Target: general stress protein FMN-binding split barrel domain-containing protein, from Bacteroidota.

Target sequence: MGQAQSPHKDLNGQEAIETIKKLTEKAGVCFFVTNIGKNAHSIPMSLQEVDEEGTLWFISSSESTHNENLAKDNTAQLYFLNNSSYEYVFIQGKAEVSKDRALIEKYYSHFADAWFDGKDDPRITVIGVKPDDGYYYETKDNKVFAMAKMVFAAVTGAKTEDGGVEGGLNV

Starting minibinder: SRRLRIELPASASAEDMERRVRREVVRFLGSDDVHVQLSKFLPKDAPEPQLAVMIWLDGRVVAPAFVPPDAAGRFAFTITSDN

Modelled complex:
């Protein structure tokens, strides 16, 4: 693990899950990255829930590139950015794509009607991402900073001195 | 460090924006190992679509951002390099 010049707090187990849930549900939308490597594919996706086991749930389509990619390599990377509060979370984990009716009915909402022909649309999939590890950044003070600098540090593993709290997430 | 400022009209397609950004970043860095993906999306409670910016350099993510349009109807962001 890297050593930070700012305050550093690694989180493990249930505390990591609680922090993941708090920060990711507040952000609401992530970059969902598949086909990890030189030609990775990224698309914005809305988080439906982080459950009690720490699984992050999404609604998607069997016709999407990211569903196709996950069939070949189930590794997913998620980047959640909340620029208003300067809270950033990176998660890497394993994704499972499912057409299980119970999961579809649990997570399908009327917002999905913009993309599907109702909850019985055969294209609907549910993606559960089980986190392996990650990194978070959370400010202690509600300060506004230049966006590019903060985002760059969260993604590259670079350390910054800005009064925030950062650390690893081990689930 | 060196900086590249990119300004894109919000009316351009994501595909056209991607081609332009990739060209500018390749020229700025002198590297062809640049991968760019841009998409427009409308966040909950936002008045206008934002640009989701994802750039990889040499296989590393270097500039993830959700960029709202400015008052002139453009998406503007900056990429920095230590070279």
């Amino acid at each position: 693990m890297g050593q930070a010049q700012s305050p550093h707090k690694d989180l493990n187990g249930q505390e990591a899950i609680e922090t993941i849930k708090k920060l990711t549900e507040k952000a609401g939308v992530c970059f969902f990255v598949t086909n990890i490597g030189k030609n990775a594919h990224s698309i914005p996706m809305s988080l439906q829930e982080v459950d009690e086991e720490g699984t992050l749930w999404f609604i998607s389509s069997s016709e999407s590139t990211h569903n196709e990619n996950l069939a070949k390599d189930n590794t997913a990377q998620l980047y959640f950015l909340n620029n208003s509060s300067y809270e950033y979370v990176f998660i890497q984990g394993k994704a499972e794509v499912s057409k299980d009716r119970a999961l579809i009915e649990k997570y399908y909402s009327h917002f999905a009607d913009a993309w599907f022909d109702g909850k019985d649309d055969p294209r609907i999939t549910v993606i559960g991402v089980k986190p392996d590890d990650g990194y978070y950044y959370e400010t202690k003070d509600n300060k506004v900073f230049a966006m590019a600098k903060m985002v760059f540090a969260a993604v590259t593993g670079a350390k910054t001195e800005d009064g925030g709290v950062e650390g690893g997430l081990n689930v | 460090s060196r900086r590249l400022r990119i300004e894109l009209p919000a009316s351009a397609s994501a595909e056209d924006m991607e081609r332009r950004v990739r060209r500018e970043v390749v020229r700025f860095l002198g590297s062809d190992d640049v991968h760019v993906q841009l998409s427009k999306f409308l966040p909950k409670d936002a008045p206008e679509p934002q640009l989701a910016v994802m750039i990889w350099l040499d296989g590393r993510v270097v500039a993830p951002a959700f960029v709202p349009p400015d008052a002139a109807g453009r998406f503007a962001f900056t990429i920095t390099s230590d070279n």

The structures and binding effects described here, however plausible, were predicted and not measured.

## Round 1: Ala65Glu

Ala65, on the binder's fourth strand, only grazed target Phe31, Leu81 and Val151. With Ala65Glu, the binder's predicted affinity for the target rose, and the variant became the current lead. The binder shifted, and Glu65 lay against target Phe145. The longer side chain may have helped, though its effect could not be separated from the shift.

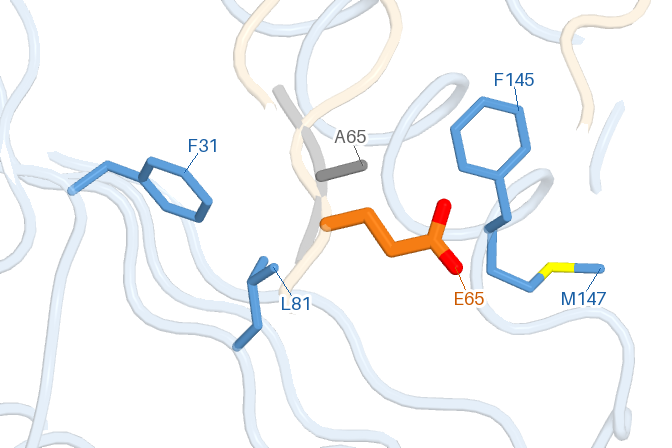
Ala65Glu, with the old side chain in gray, the new one in orange, and target Phe31, Leu81, Phe145 and Met147 in blue. Only one of the repeated predictions is pictured each time, with dashes for its possible hydrogen bonds; the description keeps to bonds found in a majority of the models.

## Round 2: Val53Ile

Val53, on the binder's third strand, made marginal contact with target Phe31. Introduced into the current lead, Val53Ile produced essentially no change in predicted binding and was not kept. Isoleucine touched Phe31 just as lightly, so its extra carbon apparently added little, although binder Met54 now reached target Val33.

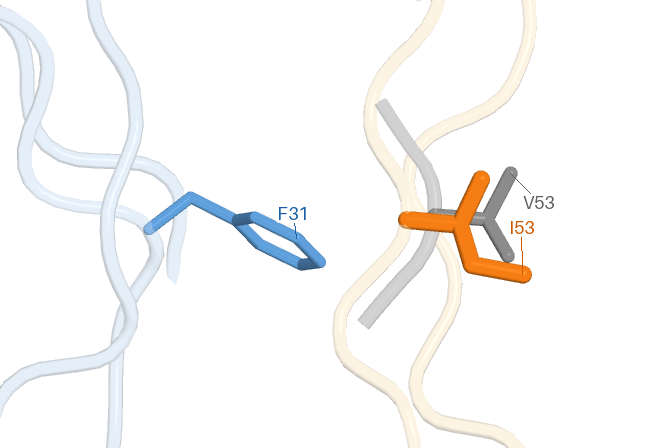
Val53Ile beside target Phe31.

## Round 3: Met54Thr/Phe66Ile

Binder Met54, on strand three, rested against target Phe31, Ser42 and Tyr79. Binder Phe66, on strand four, covered target Val29, Cys30, Phe31 and Leu81. When Met54Thr/Phe66Ile went into the binder, predicted affinity fell sharply, and the pair was dropped. The variant could not be placed reliably on the target. Both mutations introduced smaller, branched side chains, which probably covered the hydrophobic patch around Phe31 less well.

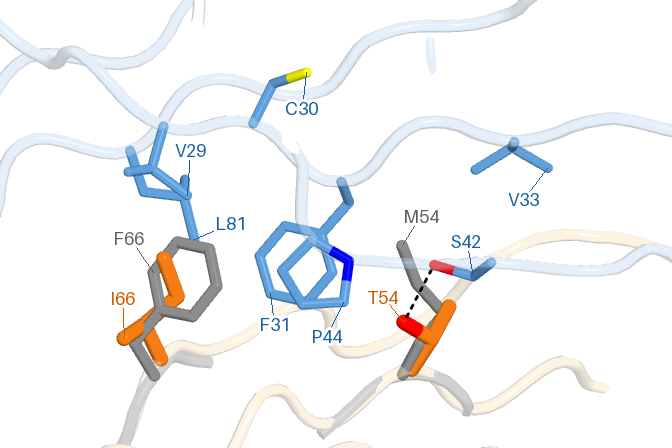
Met54Thr/Phe66Ile with target Val29, Cys30, Phe31, Val33, Ser42, Pro44 and Leu81.

## Round 4: Glu65Val

In the current lead, Glu65 leaned on target Phe145. Given Glu65Val, binding was expected to diminish, so glutamate stayed. The binder moved, and valine only brushed target Phe31 and Leu81, without the Phe145 contact. A short hydrophobic side chain seemed to suit this position less well, despite the nonpolar residues nearby.

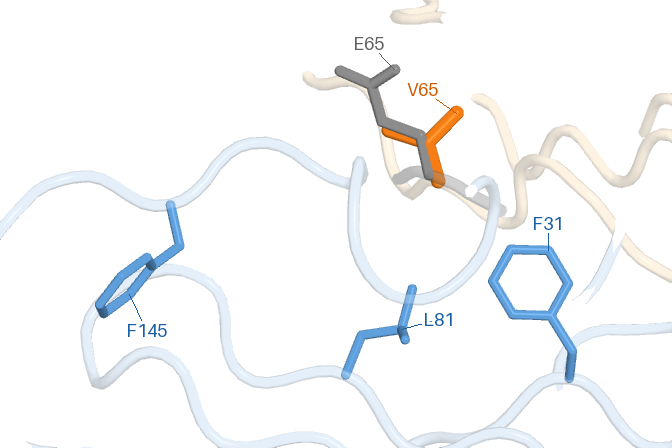
Glu65Val with target Phe31, Leu81 and Phe145.

## Round 5: Ile79Val

Ile79, on the binder's fifth strand, had no consistent contact with the target. The Ile79Val variant's computed affinity was roughly maintained, and the lead was unchanged. Valine made no lasting contact either, which probably explained why losing a carbon mattered so little.

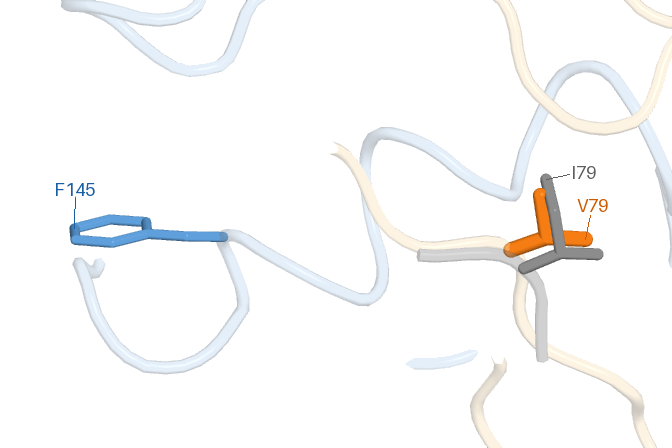
Ile79Val, drawn with target Phe145.

## Round 6: Gln37Glu/Lys44Pro

Gln37, on the binder's second strand, lay against target His41 and hydrogen-bonded to the backbone of target Ser42. Lys44, in a binder loop, touched target Phe111. With Gln37Glu/Lys44Pro, the binder was predicted to grip the target better, and both mutations joined Ala65Glu in the current lead.

Glu37 kept the backbone bond, packed against both His41 and Ser42, and added a hydrogen bond to His41. Binder Pro44 only skimmed target Ser46. A carboxylate is a good partner for histidine, and proline can stiffen a loop, so either mutation could have contributed.

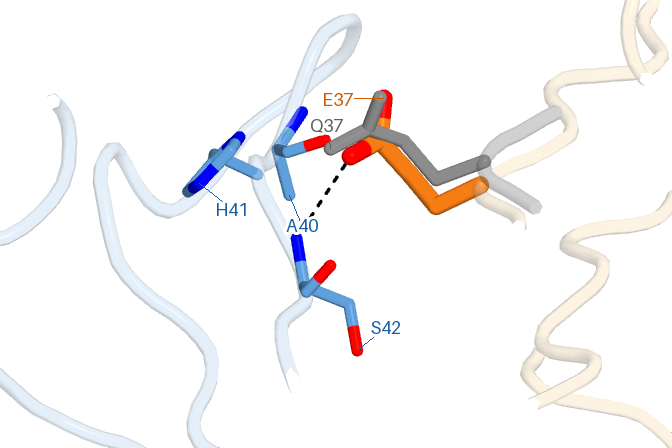
Gln37Glu with target Ala40, His41 and Ser42.

## Round 7: Glu37Asp/Pro44Tyr

Binder Glu37 was hydrogen-bonded to target His41 and Ser42, while binder Pro44 just reached target Ser46. With Glu37Asp/Pro44Tyr, modelled affinity fell steeply, and neither mutation was kept.

Asp37 held on to Ser42 but lost His41. Tyr44 settled against target Ser46 and Phe111 and hydrogen-bonded to target Gln48. The binder shifted, parting its His35 from target Asn39 and its Trp56 from target Val33. The shorter acid, the bulkier loop residue or both may have cost more than the new contacts offered.

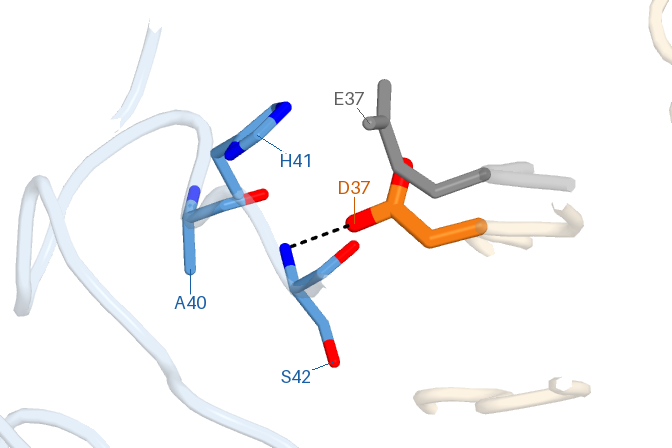
Glu37Asp with target Ala40, His41 and Ser42.

## Round 8: Pro44Leu

Binder Pro44, with its faint contact to target Ser46, was next changed alone. Introduced into the current lead, Pro44Leu produced a loss in predicted binding, and proline stayed. Leucine reached target Phe111, and binder Pro64 gained target Phe152, so the contacts did not explain the loss. Proline's restraint on the loop may have been worth more than touching Phe111, as lysine and tyrosine had also done.

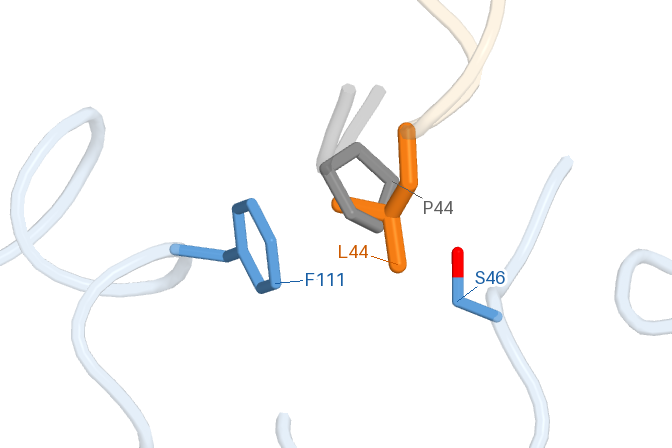
Pro44Leu with target Ser46 and Phe111.

## Round 9: Met54Thr

Binder Met54 spanned target Phe31, Ser42 and Tyr79. When Met54Thr alone was put into the binder, computed affinity dropped greatly, and the mutation was discarded. No dependable bound arrangement emerged. Threonine was probably too short and polar to replace methionine against two aromatic rings, and this mutation could have sufficed for the loss in round 3.

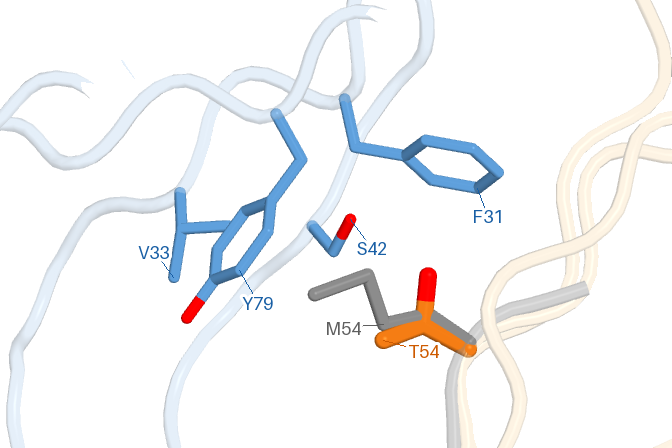
The Met54Thr variant laid onto the earlier design's pose, with target Phe31, Val33, Ser42 and Tyr79.

## Round 10: Phe66Thr

The ring of binder Phe66 sat on target Val29, Cys30, Phe31 and Leu81. Given Phe66Thr, binding was expected to be much weaker, and phenylalanine was retained. Threonine kept only Phe31, and the binder shifted, with its Met54 picking up target Val33. The likely cost was the loss of a broad nonpolar surface against the target's strands.

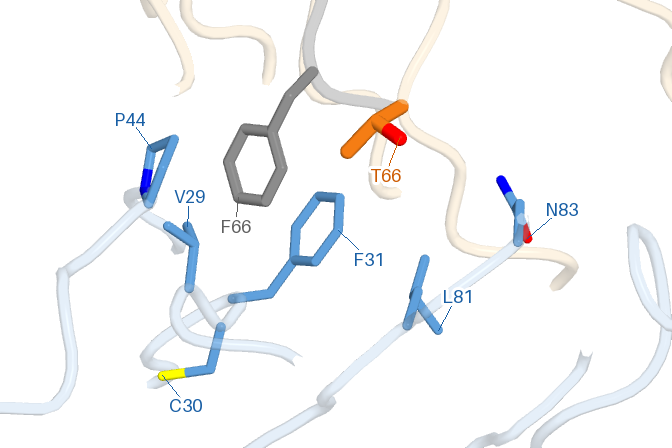
Phe66Thr with target Val29, Cys30, Phe31, Pro44, Leu81 and Asn83.

## Round 11: Glu37Asp/Phe66Thr

Binder Glu37 engaged target His41 and Ser42, and binder Phe66 covered the patch around target Phe31. The Glu37Asp/Phe66Thr variant's predicted affinity decreased sharply, leaving the lead as it was. In a shifted pose, Asp37 lost His41, Thr66 touched only Phe31, and binder His35 left target Asn39. Phe66Thr had been very costly alone, so aspartate's share remained unclear.

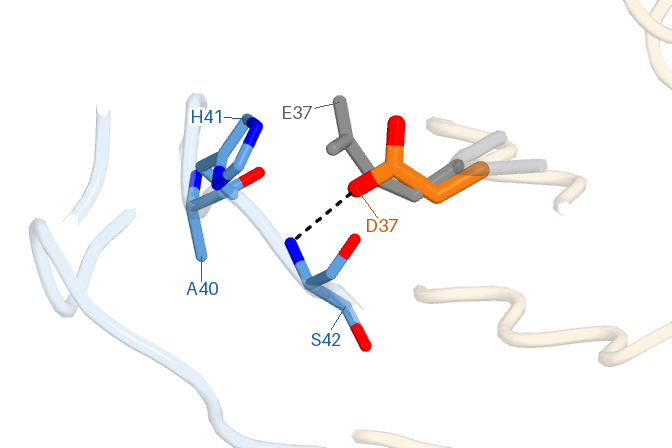
Glu37Asp beside target Ala40, His41 and Ser42.

## Round 12: His35Asn/Glu37Pro

His35, on the binder's second strand, touched target Asn39 and hydrogen-bonded to the backbone of target Ala40. Binder Glu37 continued this polar seam along target His41 and Ser42. With His35Asn/Glu37Pro, the binder was predicted to grip far worse, and the pair was set aside. Its position on the target was too uncertain to assign contacts. Proline lacks a backbone NH and may have distorted the strand, but losing histidine could also have mattered.

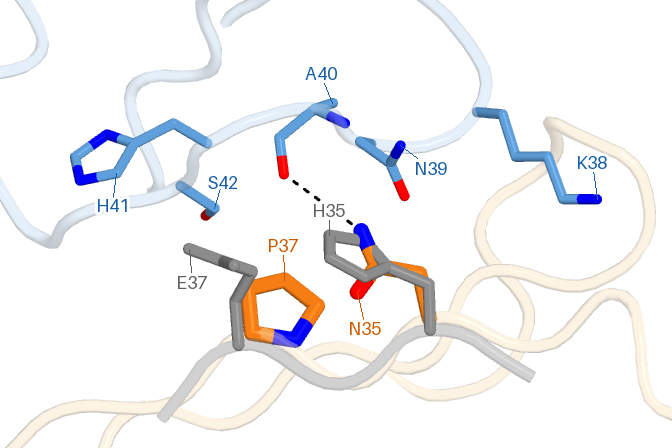
His35Asn/Glu37Pro with target Lys38, Asn39, Ala40, His41 and Ser42.

## Round 13: Val53Ile/Met54Phe

Binder Val53 grazed target Phe31, while its neighbour Met54 fitted against target Phe31, Ser42 and Tyr79. With Val53Ile/Met54Phe, predicted affinity fell a long way, and neither mutation was carried forward.

Phe54 kept methionine's partners and added target Val33. However, binder Trp56 lost Val33, and binder His35 lost target Asn39 and Ala40. Val53Ile had been about neutral in an earlier lead, which pointed to Met54Phe. Its rigid ring may have pushed the neighbouring contacts apart.

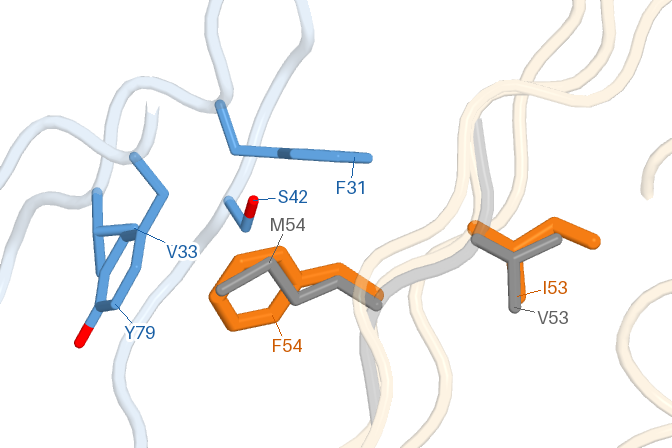
Val53Ile/Met54Phe with target Phe31, Val33, Ser42 and Tyr79.

## Round 14: Glu65Phe

In the current lead, Glu65 now made only light contact with target Phe31 and Leu81. Introduced there, Glu65Phe produced a large loss in modelled binding and was dropped. The binder shifted and its Met54 gained target Val33, but the new ring merely brushed the same two residues as glutamate. The contacts offered no clear explanation, although valine had also fared worse here.

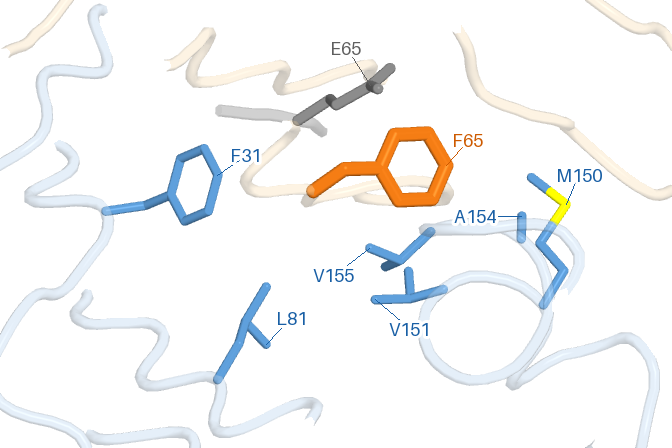
Glu65Phe with target Phe31, Leu81, Met150, Val151, Ala154 and Val155.

## Round 15: Pro64Ala

Pro64, on the binder's fourth strand, pressed against target Phe31 and Leu81. When Pro64Ala went into the binder, predicted affinity rose, and the variant became the current lead. Alanine kept Phe31 but not Leu81, while binder Met54 gained target Val33. That contact had also appeared in variants that did not improve, so a likelier reason was that removing proline allowed a more regular strand.

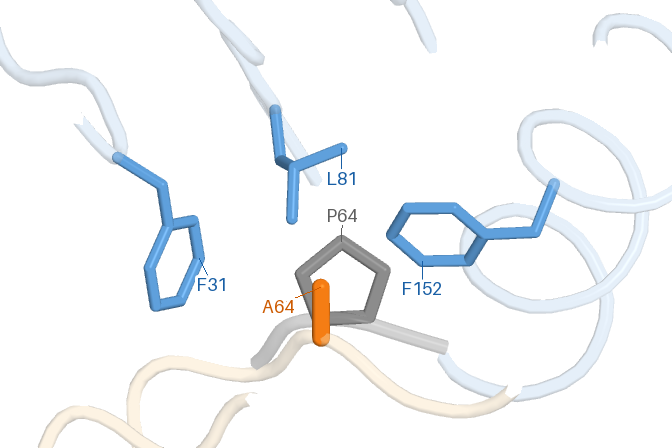
Pro64Ala, with the old binder laid onto the new pose, beside target Phe31, Leu81 and Phe152.

## The resulting design

The best design overall carried Gln37Glu/Lys44Pro/Pro64Ala/Ala65Glu. It was predicted to bind far better than the starting design, with a confidently modelled interface.

Final sequence: SRRLRIELPASASAEDMERRVRREVVRFLGSDDVHVELSKFLPPDAPEPQLAVMIWLDGRVVAAEFVPPDAAGRFAFTITSDN

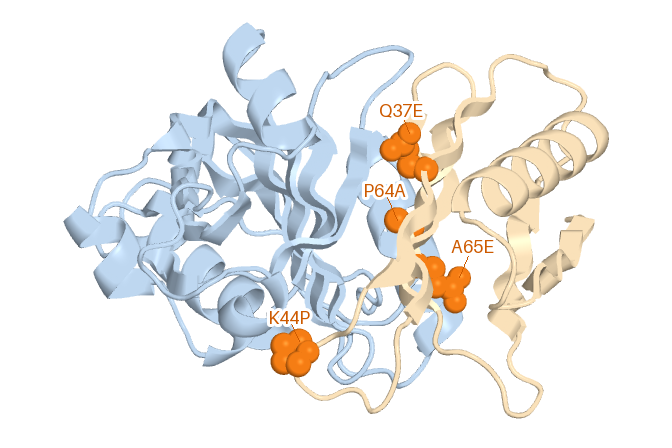
The final complex, with the target in pale blue, the binder in pale orange and the side chains that differ from the start as orange spheres.

## What the predictions favored

The predictions favored hydrophobic cover around target Phe31, supplied by binder Ala52, Met54, Ala64 and Phe66. Position 54 did best with long, flexible methionine, position 66 with an aromatic ring, and position 64 with alanine rather than proline. Around this core, binder Phe41 met target Pro44, binder Trp56 met target Ala40, and binder Val61 met target Tyr79 and Phe152. These three binder positions, like Ala52, were never varied.

Along the polar seam, binder His35 and Glu37 hydrogen-bonded to the backbone of target Ala40 and Ser42, although the bond to target His41 was not seen in the final model. Glutamate at binder position 37 was favored together with proline at 44, and glutamate was also the best residue tried at 65.

In the binder, the predictions argued against threonine at 54 or 66, leucine at 44, valine or phenylalanine at 65, and probably phenylalanine at 54. Aspartate or proline at 37, asparagine at 35, tyrosine at 44 and isoleucine at 66 appeared only in unfavorable pairs, so the case against each was less certain. Extra contacts alone did not ensure better predicted binding, especially when the polar seam was disturbed.